Mutating a minibinder against a universal stress protein

The starting design is a 78-residue minibinder that lays its first strand alongside a strand of its target, a universal stress protein from Sphingomonadales. All structures and binding effects described here are predicted by computation, and none is measured.

Target: MEGRQMYSSILVPIDLDEPSSWSKAVPAACALARCFAARLTLATVVEDSVATRQVQWSAIGYRKLVSTAKARLSSLGDDLIQDLPFETMVGTGSIGGGILTLAGQVEADLIVLSSHRPAMRDWLIGAHASRVVRHASQSVLVVRE

Starting design: DEEEEEEFRIDWEEARDFASIEGMYIVVRPDDPEDPEDEYTFRVVAIFRLEDGEARFLDDPAEMRAALAEFRRRRRRR

Backbone model:
């Protein structure tokens, strides 16, 4: 298989608690990564509002929340991606800001987004995702279950 | 020119309806990234099929136009 060099770094933001955020998005991203020999990064954002409500503790507790999210991402990636290398990253802050920061860190030129859950969680809410994509120069693949 | 540019514009509802076609995927970017009120208008960058886990792109604009025209034709008839 010969890949065109149209995309080199693909970011897939997912909600670890919502399978619809990855069930079609990750396979599509894998197909594109194979096609272009692109780097593949699975990502999630631990939103500040969620961290504040769930963590009544010190910076150590916050770090554990982030490390747990990274471990869950790695486990999910291992289950979903059998024949490709991938990286995992966990962002913090707002959903939009976190995604943009991670996209910059991995130099993503494609973001793969699921559109299945229009009003469930902050990062799956269309207004947040749409604002992120509008402020970024990246291409977006829209996937729906 | 203007007709070709209009053919590759797509709104959010069209992109979501296109994304629901089995085995077909659409890559878009915002048509006007500066306009905060135009949050649902995009430009089509690529269309591909996912066949047995592999991506097959429609390689030229003519193929992309045909796919979009057929999709829109079917959408209007419903």
């Amino acid at each position: 298989m010969e890949g065109r060099q149209m995309y080199s770094s693909i970011l897939v933001p997912i909600d670890l608690d919502e399978p619809s955020s990855w069930s079609k998005a990750v396979p599509a991203a894998c197909a594109l990564a194979r096609c272009f020999a692109a780097r593949l990064t699975l990502a999630t954002v631990v939103e500040d509002s969620v961290a504040t409500r769930q963590v009544q503790w010190s910076a150590i507790g916050y770090r554990k929340l982030v490390s747990t999210a990274k471990a869950r991402l790695s486990s999910l990636g291992d289950d979903l991606i059998q024949d490709l290398p991938f990286e995992t990253m966990v962002g913090t802050g707002s959903i939009g800001g976190g995604i943009l920061t991670l996209a910059g860190q991995v130099e993503a030129d494609l973001i793969v987004l699921s559109s299945h859950r229009p009003a469930m969680r902050d990062w799956l809410i269309g207004a947040h995702a749409s604002r992120v994509v509008r402020h970024a120069s990246q291409s977006v693949l829209v996937v729906r279950e | 020119d203007e007709e070709e540019e209009e053919e590759f514009r797509i709104d959010w509802e069209e992109a979501r309806d296109f994304a629901s076609i089995e085995g077909m995927y659409i890559v878009v970017r915002p048509d006007d990234p500066e306009d905060p009120e135009d949050e649902y208008t995009f430009r089509v960058v690529a269309i591909f099929r996912l066949e047995d886990g592999e991506a097959r792109f429609l390689d030229d604009p003519a193929e992309m136009r045909a796919a979009l025209a057929e999709f829109r034709r079917r959408r209007r008839r419903r």

Binder Ile26 and Val28 form backbone hydrogen bonds with target Val142 and Val140, while the binder's second helix and other strands cover nearby hydrophobic surface. Below, residues belong to the binder unless marked as the target's. Each mutant is made from the template, meaning the best design so far.

Loop residue Pro36 makes no lasting target contact. Can glutamate in its place be regarded as beneficial for binding?

Prediction: No, it is inconsequential, and the template stays. Glutamate also finds no steady partner, which probably explains the indifference.

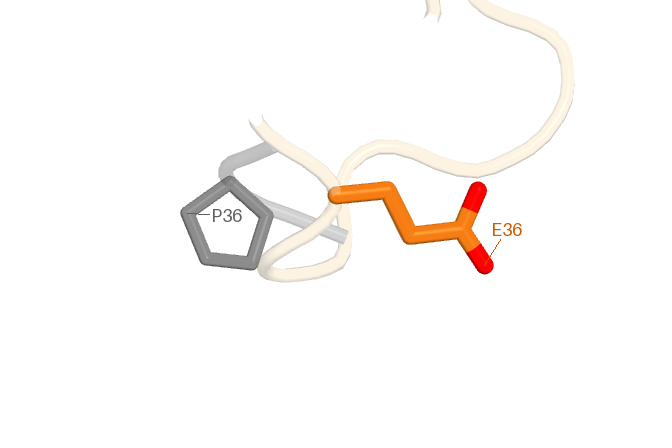
Glutamate (orange) in place of Pro36 (gray, old binder overlaid on the new pose), with no target residue (blue in close-ups) near enough to draw. Each close-up shows one of several predicted models, with close polar atoms joined by dashes; the text follows the consensus of the predictions, so the two can differ.

Helical Ala19 touches target Val142, and Ala55, on the third strand, touches target Ala31. Would you expect leucine in place of Ala19 and valine in place of Ala55 to destabilise the complex?

Prediction: Yes, it is likely destabilised, so both alanines stay. No reliable pose emerges, perhaps because one or both sites lack room for more bulk.

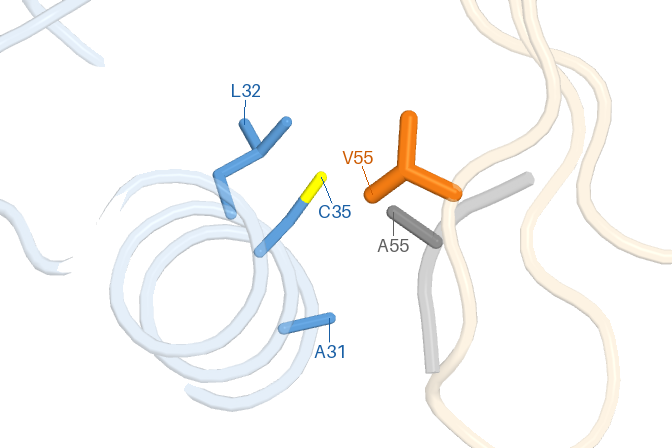
Valine in place of Ala55, with target Ala31, Leu32 and Cys35.

Tyr25, on the first strand, lies against target Ala28, Leu141 and Val143. With valine in its place, how does binding compare with the template's?

Prediction: The mutant binds better and becomes the template. Valine keeps only the contact with target Leu141, while Trp12 gains target Val133. This hydrophobic patch may prefer an aliphatic side chain to a bulky ring bearing a hydroxyl.

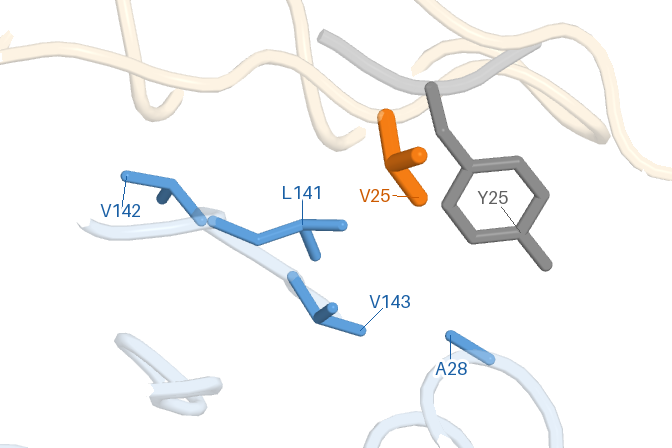
Valine in place of Tyr25, with target Ala28, Leu141 and Val143.

Loop residues Pro30 and Glu39 both rest against target Arg134. Does serine in place of Pro30, with proline in place of Glu39, improve binding?

Prediction: Yes, and both mutations are carried forward. Ser30 hydrogen-bonds to the backbone of target Arg134, which Pro39 only grazes. That bond, which proline cannot donate, may explain the gain, though neither mutation is tested alone.

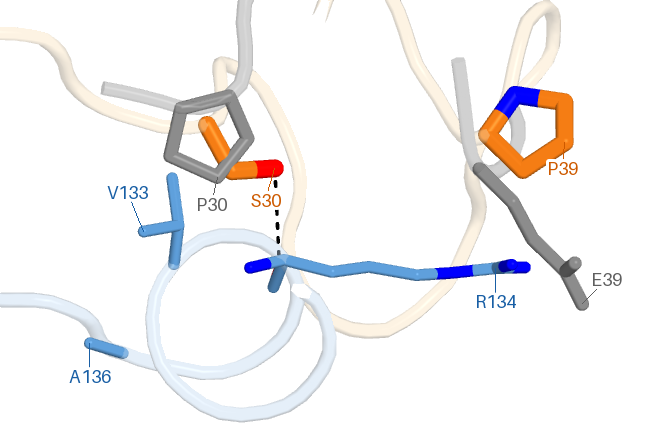
Serine in place of Pro30 and proline in place of Glu39, with target Arg134.

Val28 pairs with target Val140, and Ser30 bonds to target Arg134. Can aspartate in place of Val28 and arginine in place of Ser30 be considered beneficial?

Prediction: No, they are highly detrimental and are dropped. The binder shifts: Asp28 bonds to target Ser139, Arg30 has no steady partner, and Val25 replaces Ile26 in pairing with target Val142. Aspartate, charged and poorly suited to strands, may upset the register.

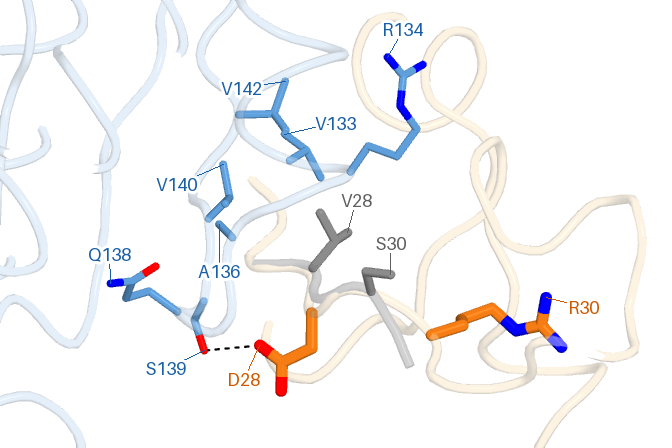
Aspartate in place of Val28 and arginine in place of Ser30, with target Arg134, Ser139 and Val140.

Loop residue Phe42 covers target Val133 and Arg134, and Leu50, on the second strand, meets target Ala28. Would aspartate in place of Phe42 and glutamine in place of Leu50 destabilise the complex?

Prediction: Yes, likely severely, so the template stands. The mutant cannot be placed with confidence, plausibly because polar groups replace two hydrophobic contacts.

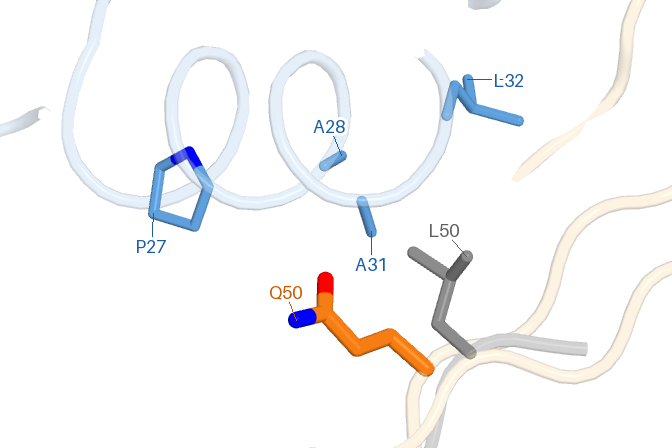
Glutamine in place of Leu50, with target Ala28, Ala31 and Leu32.

Helical Arg16 touches target Ser115, close to target Arg117 and Arg144, while Glu54 on the third strand brushes target Ala31. How does binding compare with glutamate in place of Arg16 and arginine in place of Glu54?

Prediction: The mutant binds better and is the new template. Glu16 hydrogen-bonds to target Ser115, while Arg54 remains peripheral. Relief of repulsion between positive charges is a plausible cause, although the mutations are not separated.

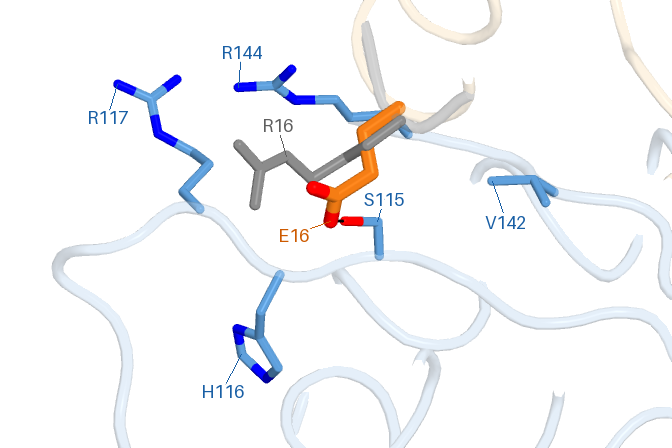
Glutamate in place of Arg16, with target Ser115, Arg117 and Arg144.

Ala19 sits against target Val142 and Val143, and Val27, on the first strand, against target Leu110, Ser139 and Leu141. Is glutamate in place of Ala19, with leucine in place of Val27, an improvement?

Prediction: No, it is a large regression, and neither is kept. With no dependable pose, crowding or a buried charge can only be suspected.

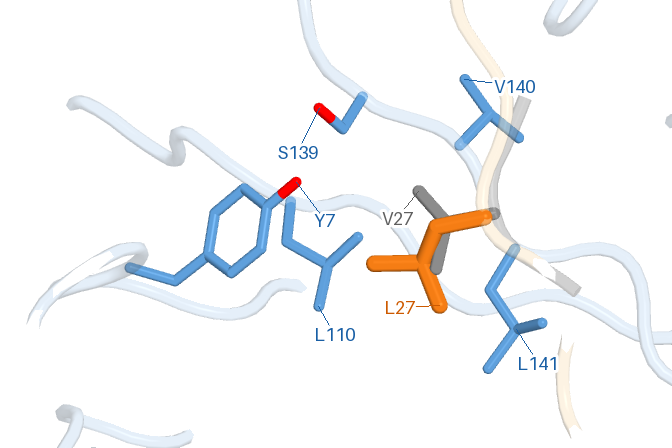
Leucine in place of Val27, with target Leu110, Ser139 and Leu141.

Val25 touches target Leu141, while loop residue Tyr40 has no regular target partner. Can leucine in place of Val25 and aspartate in place of Tyr40 be regarded as beneficial?

Prediction: Yes, and both enter the template. Leu25 reaches target Ala28 as well as Leu141, although Leu50 loses its contact with that alanine. Asp40 makes no steady contact, so leucine's longer reach seems the likelier explanation.

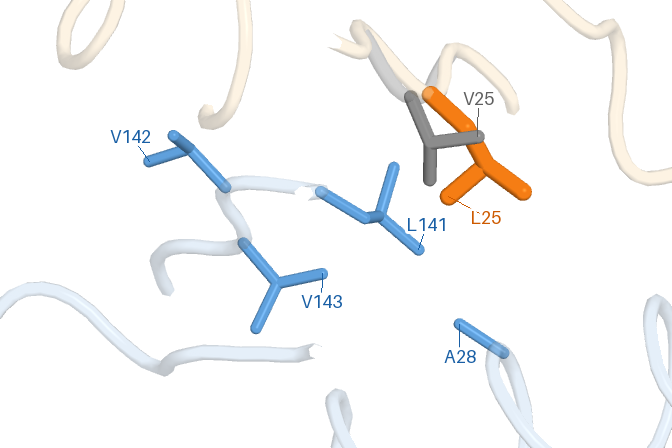
Leucine in place of Val25, with target Ala28 and Leu141.

Loop residue Ile21 skims target Lys24, and Leu25 spans target Ala28 and Leu141. Would you expect methionine in place of Ile21 and valine in place of Leu25 to destabilise the complex?

Prediction: Yes, it is likely destabilised, and the template is retained. Met21 has no lasting contact, and Val25 gives up target Ala28 to Leu50. This fits a preference for leucine at 25, though methionine may contribute.

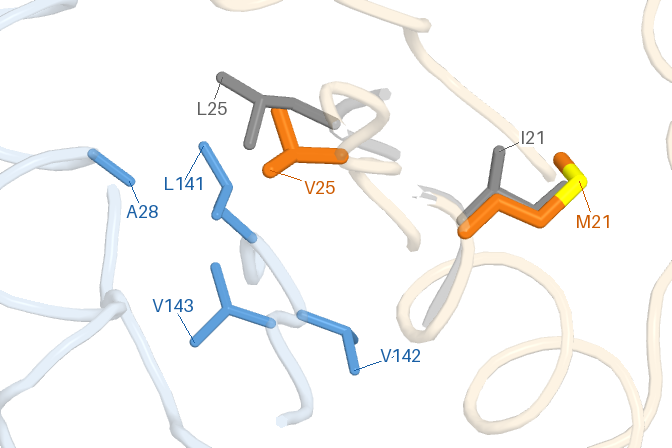
Valine in place of Leu25 and methionine in place of Ile21, with target Ala28 and Leu141.

On the third strand, Arg56 has no steady target contact and Phe57 leans on target Met6. How does the binder fare with threonine in place of Arg56 and glutamine in place of Phe57?

Prediction: It binds far worse than the template and is discarded. Its pose is uncertain, but losing the aromatic ring against methionine is a reasonable suspect.

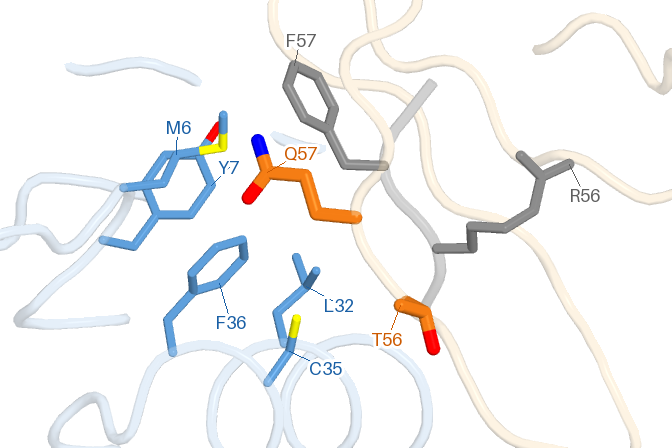
Glutamine in place of Phe57 and threonine in place of Arg56, overlaid on the earlier pose, with target Met6 and Phe36.

Helical Ser20 lightly touches target Lys24 and Arg144, and Arg56 has no steady partner. Does glycine in place of Ser20, with threonine in place of Arg56, improve binding?

Prediction: No, binding is neither better nor worse, and neither is adopted. Gly20 grazes target Arg144, and Thr56 stays unengaged. Tolerance of threonine here points to Phe57 as the important loss in the previous mutant.

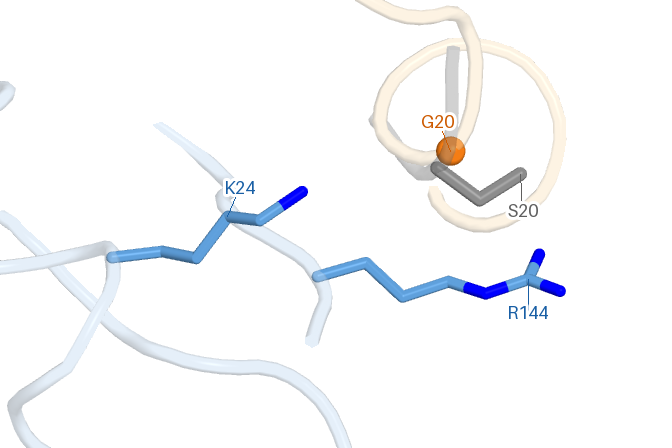
Glycine in place of Ser20, with target Lys24 and Arg144.

Val28 pairs with target Val140, and its neighbour Arg29 lies against target Gln138. Can alanine in place of Val28 and lysine in place of Arg29 be counted as beneficial?

Prediction: No, they are strongly detrimental and are rejected. Ala28 keeps its backbone bond, but Lys29 makes only glancing contacts and Ile26 loses its bond to target Val142. Alanine favors strands less than valine does, which may loosen the pairing.

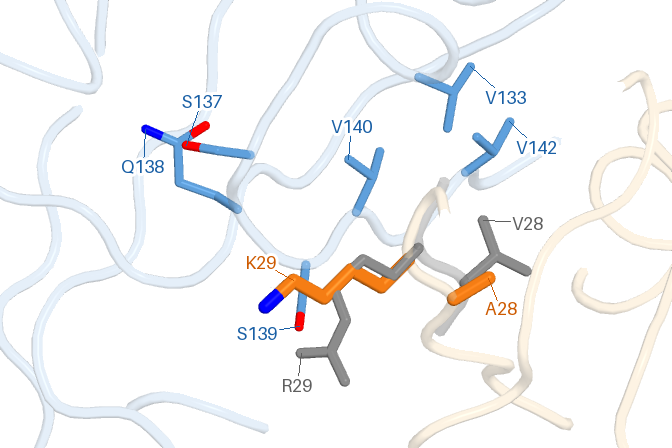
Lysine in place of Arg29 and alanine in place of Val28, with target Gln138 and Val140.

Ser20 sits just within reach of target Lys24 and Arg144. Would glycine in its place, alone, destabilise the complex?

Prediction: No, stability likely stays the same, as does the template. Gly20 brushes target Arg144, and Glu16 trades packing against that arginine for a backbone hydrogen bond. The serine side chain apparently adds little.

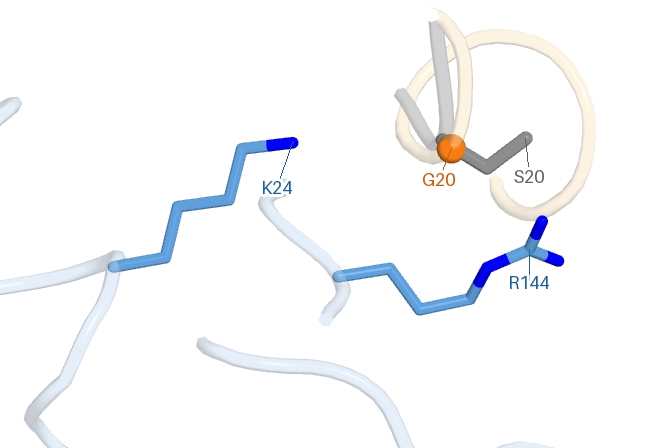
Glycine in place of Ser20, beside target Lys24 and Arg144.

Loop residue Asp11 has no persistent target contact. With threonine in its place, how does binding compare?

Prediction: The mutant binds comparably and is not adopted. Thr11 is equally unengaged, so this position probably lies outside the interface.

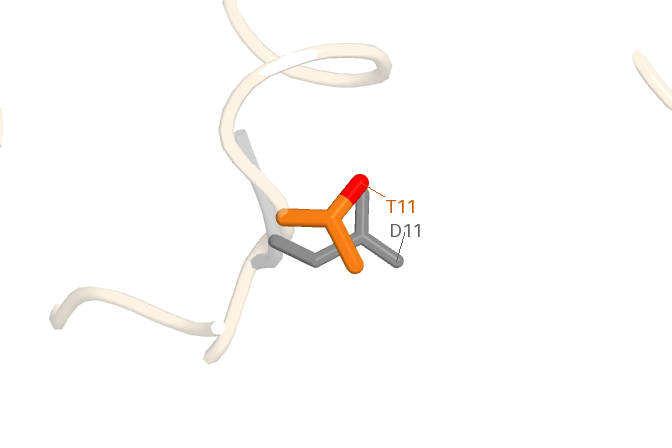
Threonine in place of Asp11, with no target residue near enough to draw.

Val28 pairs with target Val140, while Phe48, on the second strand, nestles among target Met6, Tyr7, Leu32 and Phe36. Is alanine in place of Val28, with methionine in place of Phe48, an improvement?

Prediction: No, it is a severe regression, and the template holds. No trustworthy pose results. Flexible methionine may fill this hydrophobic cluster poorly, but alanine at 28 also features in an earlier large loss.

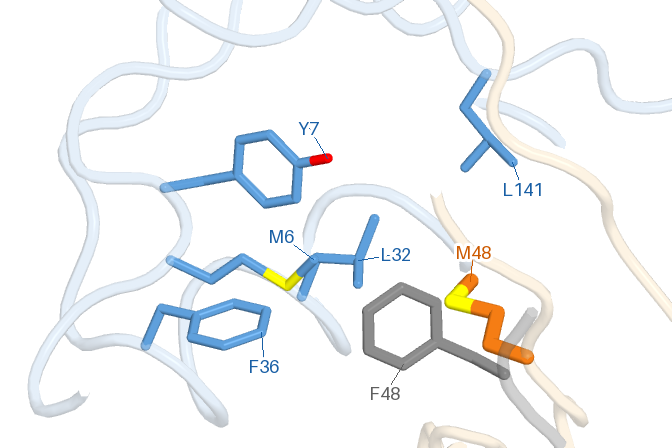
Methionine in place of Phe48, with target Met6, Tyr7, Leu32 and Phe36.

Helical Trp12 covers target Ala129, Ser130, Val133 and Val142, and Val28 bonds to target Val140. Can phenylalanine in place of Trp12 and arginine in place of Val28 be regarded as beneficial?

Prediction: No, they are very detrimental and are set aside. The binding geometry is unresolved, so the smaller ring, the bulky charge on the pairing strand, or both could be responsible.

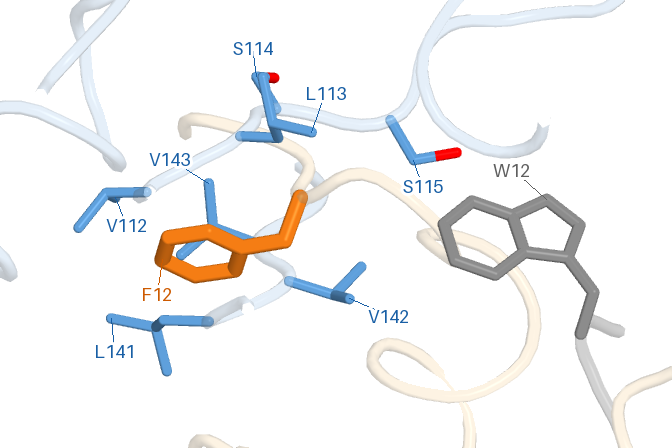
Phenylalanine in place of Trp12, overlaid on the earlier pose, with target Ser115 and Val142.

Glu16 bonds to target Ser115 and touches target Arg144, while Val27 meets target Ser139 and Leu141. Would alanine in place of Glu16 and lysine in place of Val27 destabilise the complex?

Prediction: Yes, likely greatly, so neither is kept. No convincing pose is found. Alanine cannot make glutamate's side-chain bond, and lysine may force a charge against hydrophobic surface.

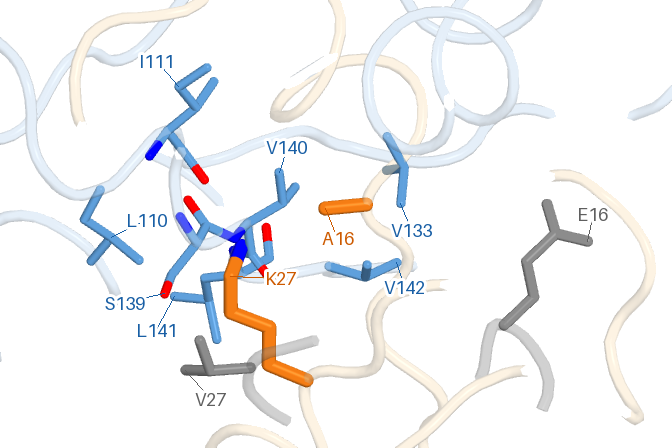
Lysine in place of Val27 and alanine in place of Glu16, overlaid on the earlier pose, with target Ser139 and Leu141.

Ala19 touches target Val142 and Val143 and makes a backbone hydrogen bond to target Lys24, while Ile26 pairs with target Val142. How does binding compare with leucine in place of Ala19 and serine in place of Ile26?

Prediction: The mutant binds far worse, and the template stays. Leu19 retains only target Val142, Ser26 loses the strand pairing, and Trp12 and Glu16 both lose contacts. Leucine may push the helix away while serine weakens the strand.

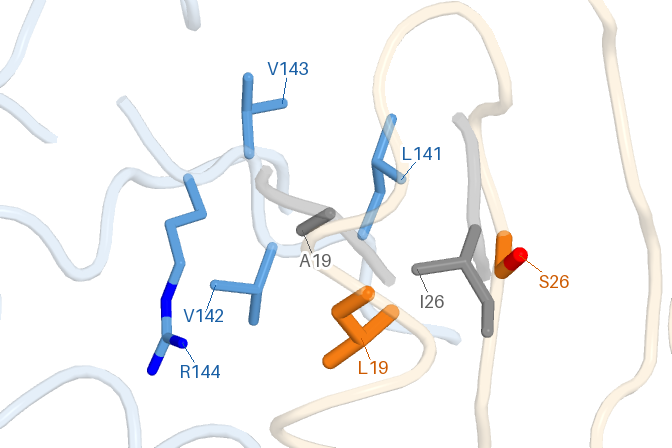
Leucine in place of Ala19 and serine in place of Ile26, with target Leu141, Val142 and Val143.

The best design carries the new residues Glu16, Leu25, Ser30, Pro39, Asp40 and Arg54. Its interface is confidently modelled, and it is predicted to bind far better than the starting design.

Final design: DEEEEEEFRIDWEEAEDFASIEGMLIVVRSDDPEDPEDPDTFRVVAIFRLEDGRARFLDDPAEMRAALAEFRRRRRRR

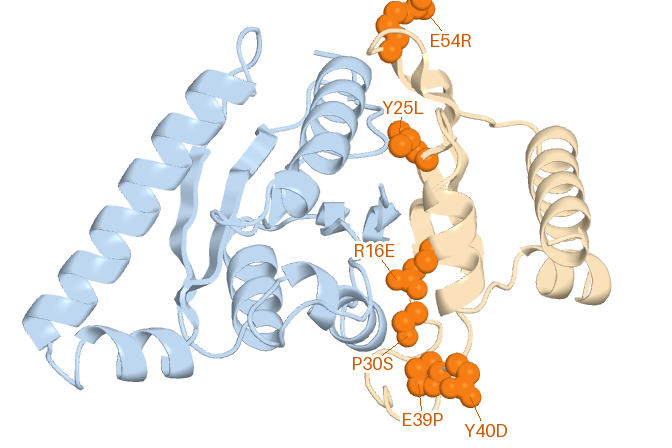
The final complex, with the target pale blue, the binder pale orange and the changed side chains as orange spheres.

The predictions favor a binder strand that pairs with target Val140 and Val142 through hydrophobic, beta-branched residues at 26 to 28, preceded by leucine at 25. Around it they favor aromatic rings at 12, 42, 48 and 57, small side chains at 19 and 55, glutamate at 16 near the target's arginines, and serine at 30 to bond with the backbone of target Arg134. Most of these preferences are inferred from paired mutations. The predictions disfavor charges at 27 and 28, extra bulk at 19, and polar replacements for hydrophobic contacts, while the mutations tried at 11, 20 and 36 make little difference.